Biochemist: The target is a DUF4142 domain-containing protein from Xanthomonadaceae: MKPRRPIILVLALCIGAGVSAQAQDQAQPATPAGPQTAGAATPSEDEREALGMLSAINTSEINAANLALQKQVQAGARDYATRMIKEHTDNNQKIAKWQPDTSAAGAKLQMTKGKAELAKLQKLDGPAFETAYITAMVKDHTDALTALDNKLIPQAKTPPVLAHLQTTRHHVADHLSSAKALQASGKNAGAR

The starting minibinder is: DDEEDLDELEEYFRENPREGYAVIADVDADVPDDDDGLSPDEDREYVAEFIAKLRELLAEASR

Folding the sequences together gives this model.
Amino acid sequence: MKPRRPIILVLALCIGAGVSAQAQDQAQPATPAGPQTAGAATPSEDEREALGMLSAINTSEINAANLALQKQVQAGARDYATRMIKEHTDNNQKIAKWQPDTSAAGAKLQMTKGKAELAKLQKLDGPAFETAYITAMVKDHTDALTALDNKLIPQAKTPPVLAHLQTTRHHVADHLSSAKALQASGKNAGAR
Amino acid sequence: DDEEDLDELEEYFRENPREGYAVIADVDADVPDDDDGLSPDEDREYVAEFIAKLRELLAEASR
């Protein structure tokens, strides 16, 4: 009998937060281009799929953060959520010109995961919500950092896309550090 | 439509189990990114369990 990886336990604790009801927004006039504009390379389909997954991550974090503001979390979590909205929105705006492919399997799975997370968070209130939100932020940014390291950055062949993903990695790592600090503060305040 | 997306993903990954496992590993850091000894049927089982859990969570949310 082969030992199996304990993937099921992760799902039971992790809320997927796939916002995505917007089916394929592929109505853009996808102009098959001739020569590229100077300084802007056209990303490959693999790169557009990676950017699509990043776009799904950004959208999931924005929606979760907006919910946190609606739930009127305390100042630390509120400041964190405000930062998530700004920085992930900015990231989505920066990648839009490369036409992320949100219809690919990775982006769809991420969007579904994010919607499930949002749905579970929406049922919570007060301190239970705040604890669950920060816990989800630690998990989500850990997942995002791993995705960047193992998939998105290795696939980036277009120099400005690579540079953007490396900058994104730095921000995601900082987001994770901040979420862990909030998590630790909440445990100390609640447990002691 | 989340149910249609999950149905499409489940069908695609059933036919492409190694890719399905890789995508699951891309969205979840707790899933190892190597396929150390997994058969195609084992890949299918992991992917099916992951998708089933997402479907369960979404169904709970709609109540």

Structural biologist: Every structure and binding outcome here comes from computation, not from experimental measurement.

Biochemist: In the first round, does Phe13Arg/Phe50Leu weaken or strengthen the binder's grip?

Structural biologist: It greatly weakens the predicted grip. In the starting binder, Phe13 in helix 1 rests on target Ala105, and Phe50 in helix 3 on target Leu109. The variant cannot be placed reliably. Adding charge and removing bulk may both disturb this nonpolar patch, but their effects are inseparable here.

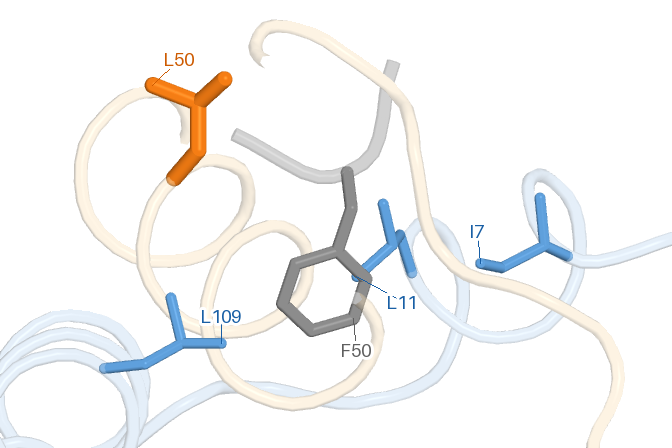
Phe50Leu is overlaid on the earlier pose near target Ile7, Leu11 and Leu109, with the old side chain gray, the new one orange and target residues blue. The close-ups each come from a single predicted structure, whose polar contacts are dashed; the text counts only contacts that most of the models share.

Biochemist: Does Glu45Tyr improve recognition of the target?

Structural biologist: No, predicted recognition worsens sharply. Binder Glu45, in helix 3, forms a salt bridge with target Arg4, which neutral tyrosine cannot reproduce. That loss may matter, though no dependable binding arrangement emerges to inspect. The starting design remains the running best.

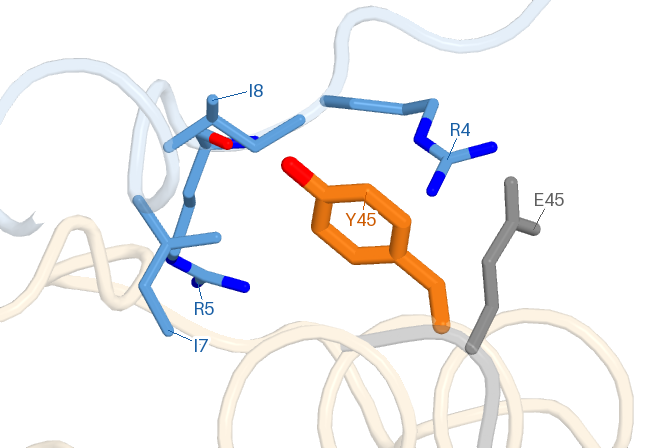
Glu45Tyr is overlaid on the earlier pose beside target Arg4, Arg5, Ile7 and Ile8.

Biochemist: Is Leu57Met/Leu58Phe expected to enhance or reduce affinity?

Structural biologist: It is expected to enhance it, and becomes the running best. In binder helix 3, Leu57 touches only target Ala116, whereas Met57 also reaches Glu117 and Lys120. Phe58 keeps leucine's contacts with target Lys115 and Ala116 and adds Thr112 and Ala119. Longer and broader side chains plausibly cover this helix better, though neither mutation is tested alone.

The binder also shifts. Its Tyr12 meets target Ala105 and its Val23 meets Gly106, while its Asp2 and Ile24 stop packing against Lys115 and Leu109, respectively, and its Glu8 loses a salt bridge to Lys108.

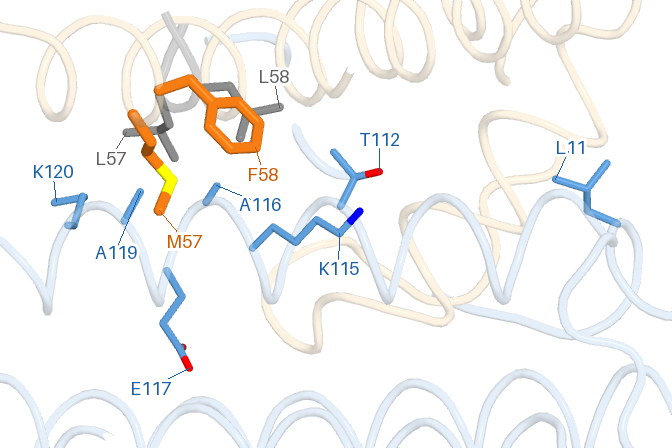
Leu57Met/Leu58Phe is shown with target Thr112, Lys115, Ala116, Glu117, Ala119 and Lys120.

Biochemist: For binding, is Asp26Ala an improvement or a regression over the running best?

Structural biologist: A predicted improvement, so it is carried forward with Leu57Met/Leu58Phe. Binder Asp26, in helix 2, lies against target Met53 and forms a salt bridge with Lys151. Alanine keeps only packing against Lys151, and the binder repositions. Perhaps the bridge does not repay the cost of stripping water from aspartate, or alanine steadies the helix.

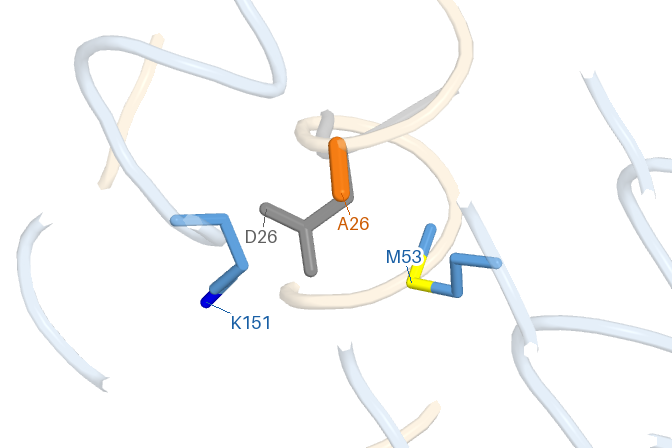
Asp26Ala is shown with target Met53 and Lys151.

Biochemist: Does Phe50Met loosen or tighten the grip?

Structural biologist: It loosens the modelled grip considerably. The binder's Phe50 ring sits against target Leu109, whereas methionine finds no consistent partner. Binder Val27 picks up Leu109 without rescuing the result. The site seems to need the ring's shape as well as its hydrophobicity.

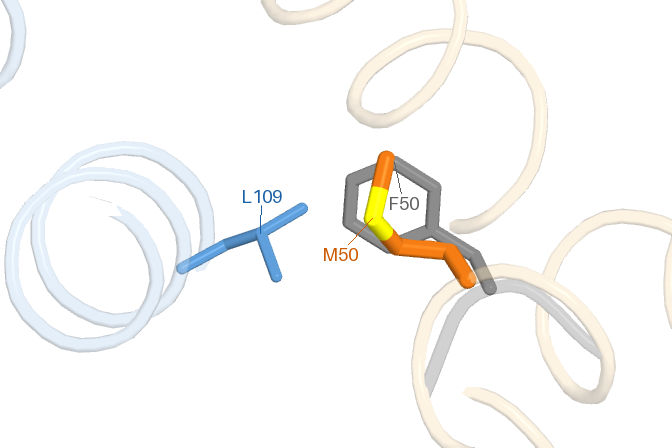
Phe50Met is shown with target Leu109.

Biochemist: Does Val23Ile/Asp28Phe give better recognition?

Structural biologist: No, computed recognition is far worse. In binder helix 2, Ile23 keeps target Leu109 but trades Gly106 for Ala105. Loop residue Asp28 has a salt bridge to target Lys139, despite lying near the like-charged Asp143; Phe28 instead leans on Leu109 and Lys113.

As the binder moves, its Val27 gains target Leu109, but its Val27 and Leu54 lose packing against Lys113 and its Phe13 leaves Ala105. The new ring may displace useful contacts, though either mutation could be responsible.

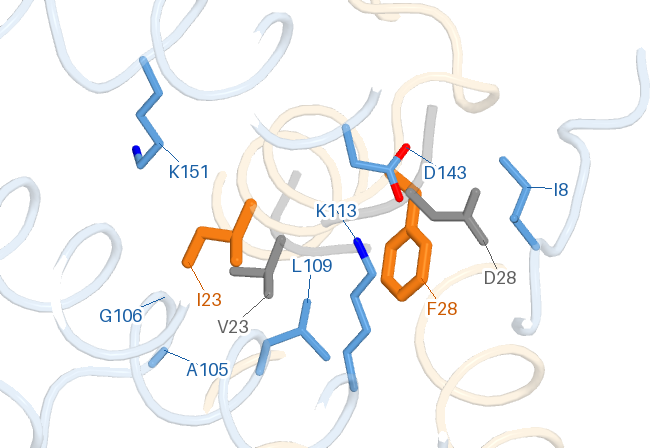
Val23Ile/Asp28Phe is shown with target Ala105, Gly106, Leu109, Lys113 and Asp143.

Biochemist: Should we expect Leu9Trp to raise or lower affinity?

Structural biologist: It is expected to lower it greatly. Binder Leu9, in helix 1, nestles among target Ala105, Lys108 and Leu109. With tryptophan the prediction settles on no trustworthy complex, perhaps because the indole is too large for that space.

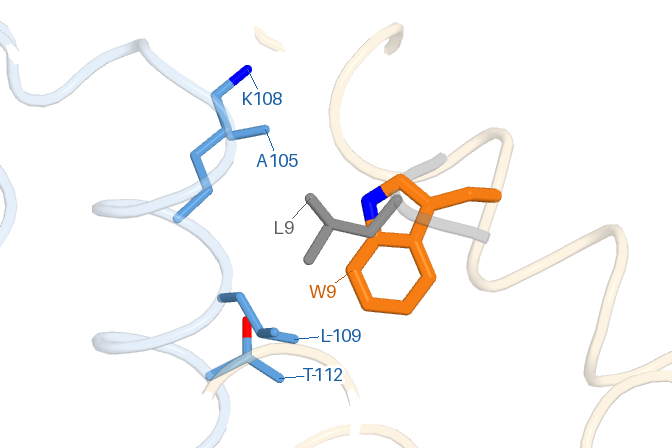
Leu9Trp is overlaid on the earlier pose near target Ala105, Lys108, Leu109 and Thr112.

Biochemist: Is Leu6Phe a step forward or back from the running best?

Structural biologist: A large step back in predicted binding. Binder Leu6, also in helix 1, touches target Thr112. A rigid ring may fit poorly there, but the variant's placement is too uncertain to tell.

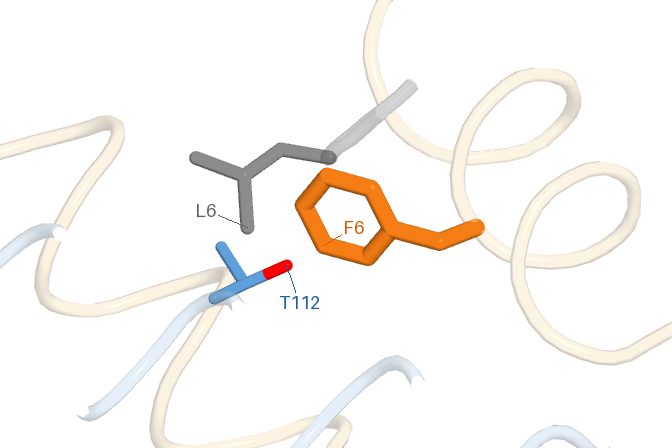
Leu6Phe is overlaid on the earlier pose beside target Thr112.

Biochemist: Does Ala29Ser weaken or strengthen the hold on the target?

Structural biologist: Neither, the predicted hold is essentially unchanged, so alanine stays. In the binder's loop, Ala29 fits against target Thr142, Asp143 and Thr146, with a backbone hydrogen bond to Asp143. Serine preserves all this and adds a hydrogen bond to Asp143, which may merely replace bonding to water.

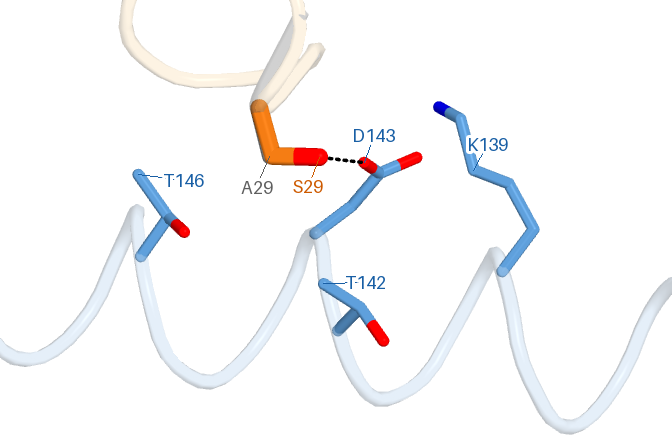
Ala29Ser is shown with target Lys139, Thr142, Asp143 and Thr146.

Biochemist: Does Asp33Glu improve recognition?

Structural biologist: No, predicted recognition is about the same, and aspartate stays. Binder loop residue Asp33 touches target Asn150, and the longer glutamate adds a hydrogen bond to it. However, the binder shifts and its Asp5 loses a salt bridge to target Lys115, so gain and loss may cancel.

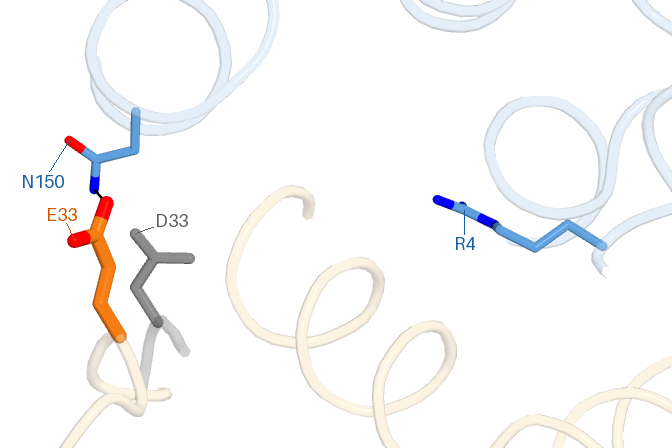
Asp33Glu is shown with target Arg4 and Asn150.

Biochemist: Is Ala29Met expected to be affinity-enhancing or affinity-reducing?

Structural biologist: Expected to be strongly reducing. Alanine sits against target Thr142, Asp143 and Thr146, while methionine yields no convincing bound structure. Since serine is tolerated, a shortage of room is a reasonable inference.

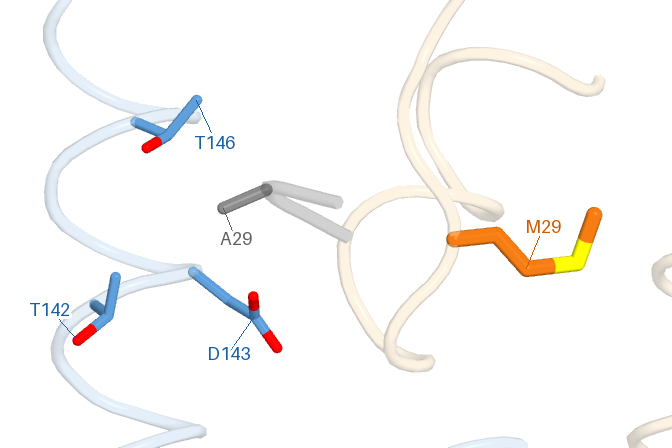
Ala29Met is overlaid on the earlier pose near target Thr142, Asp143 and Thr146.

Biochemist: Is Ala29Pro an improvement or a regression?

Structural biologist: A large predicted regression. Proline still touches target Asp143 and Thr146, but loses Thr142 and the backbone hydrogen bond to Asp143. Nearby, binder Val27 loses its packing against target Gln110 and Lys113 and its backbone bond to Lys113. Proline lacks an amide hydrogen and restricts the backbone, either of which could upset this loop.

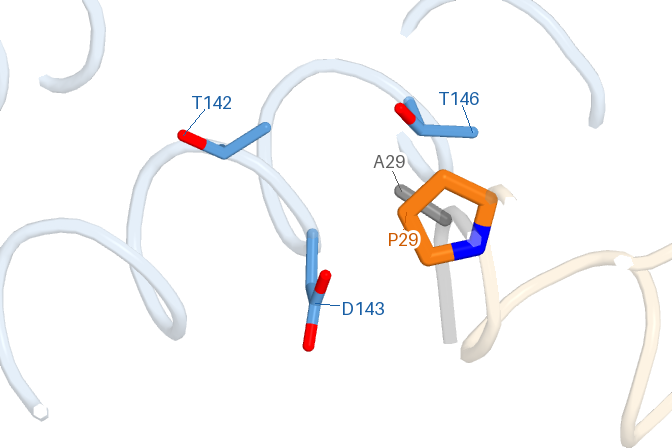
Ala29Pro is shown with target Thr142, Asp143 and Thr146.

Biochemist: Does Val23Tyr weaken or strengthen the grip?

Structural biologist: Neither, the modelled grip is much the same, so valine stays. Tyrosine keeps target Gly106 and gives up Leu109 to reach Met53 and Lys151, while binder Val27 takes up Leu109. The position apparently has room for a ring, but the rearranged packing brings no clear benefit.

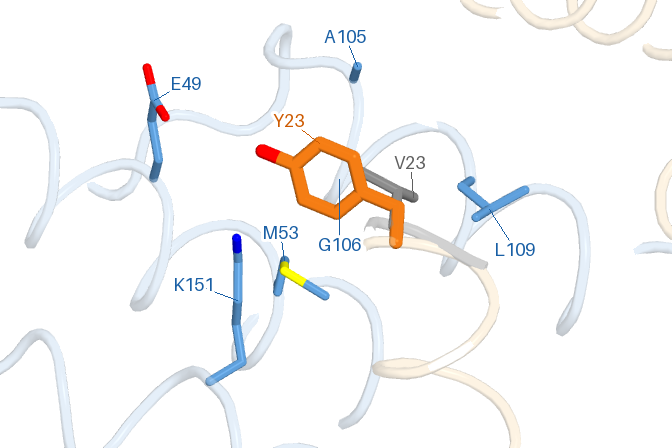
Val23Tyr is shown with target Met53, Gly106, Leu109 and Lys151.

Biochemist: Does Met57Lys confer better recognition?

Structural biologist: No, predicted recognition falls steeply. In the running best, Met57 lies across target Ala116 and Lys120; lysine retains only Ala116. The binder moves, and its Val27 loses packing against target Gln110 and Lys113. Repulsion from target Lys120 is a plausible cause.

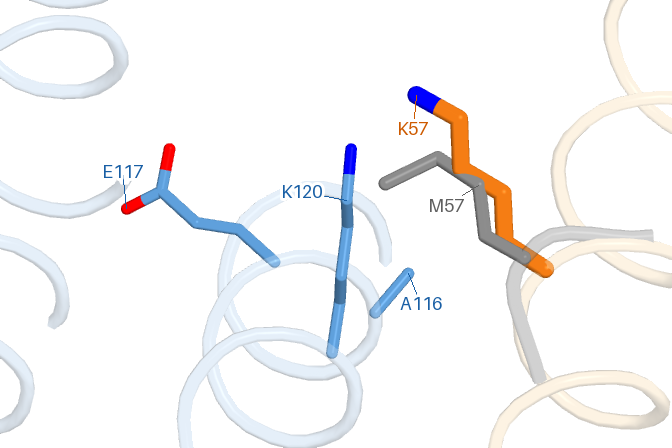
Met57Lys is shown with target Ala116, Glu117 and Lys120.

Biochemist: Is Tyr12Glu/Val23Ile expected to enhance or reduce affinity?

Structural biologist: Expected to reduce it. Binder Tyr12, in helix 1, covers target Ala105, which glutamate only grazes. Ile23 keeps target Leu109 but loses Gly106. In the shifted complex, binder Glu8 gains a salt bridge to target Lys108, binder Phe13 and Val27 reach Leu109, and binder Asp5 loses its bridge to Lys115. Lost aromatic packing may contribute, but so may Val23Ile, which has appeared only alongside other mutations.

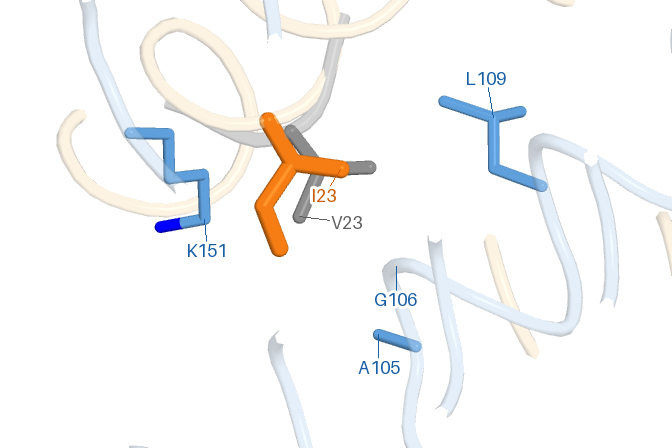
Val23Ile is shown with target Ala105, Gly106, Leu109 and Lys151.

Biochemist: Is Asp33Ser an improvement or a regression over the running best?

Structural biologist: Neither, it is predicted to perform on par and is not kept. Serine hardly reaches target Asn150, which aspartate rests against. Together with the glutamate result, this suggests that the contact contributes little.

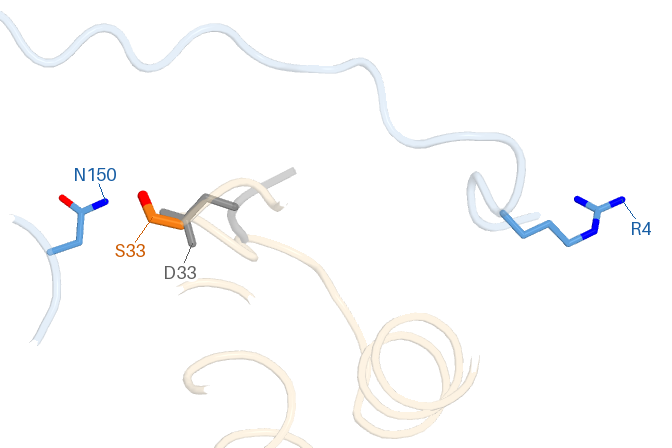
Asp33Ser is shown with target Arg4 and Asn150.

Biochemist: Which design is best overall?

Structural biologist: The one carrying Asp26Ala/Leu57Met/Leu58Phe. Its predicted binding is far better than the starting design's, and its interface is modelled with confidence: DDEEDLDELEEYFRENPREGYAVIAAVDADVPDDDDGLSPDEDREYVAEFIAKLREMFAEASR

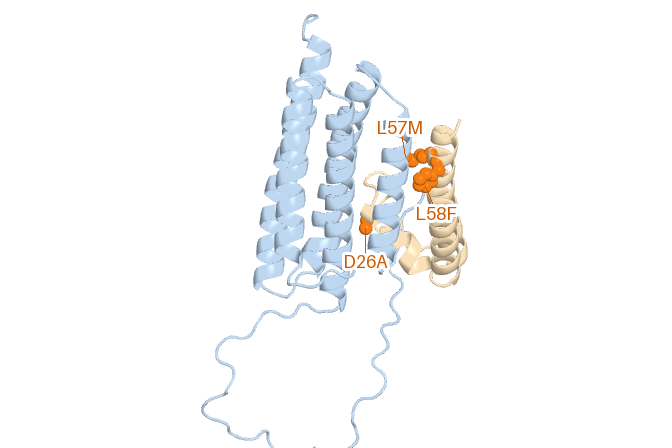
The whole complex shows the target in pale blue and the binder in pale orange, with the Asp26Ala/Leu57Met/Leu58Phe side chains as orange spheres.

Biochemist: What does this target want from a binder?

Structural biologist: The predictions favor nonpolar coverage of the target's helical surface from Ala105 to Lys120. Binder Leu9, Tyr12, Phe13, Val23 and Phe50 gather around target Ala105 and Leu109, while binder Leu6, Leu54, Met57 and Phe58 continue from Thr112 onward. Shape appears to matter: leucine beats the aromatics tried at binder positions 6 and 9, yet phenylalanine beats methionine at 50.

Around the binder's loop, they favor alanine over aspartate at 26, and a small residue, alanine or serine, at 29. The best model has backbone hydrogen bonds from binder Val27 to target Lys113 and from Ala29 to Asp143, with binder Asp28 and Asp30 pairing with target Lys139. Binder position 33 accepts glutamate or serine, and 23 accepts tyrosine.

They disfavor methionine or proline at binder position 29, lysine at 57 and, at least in the starting design, tyrosine at 45. Charge at 12 or 13, isoleucine at 23 and phenylalanine at 28 are suspect only from paired mutations. Overall, the predictions favor well-fitted packing and an undisturbed loop backbone over extra polar contacts.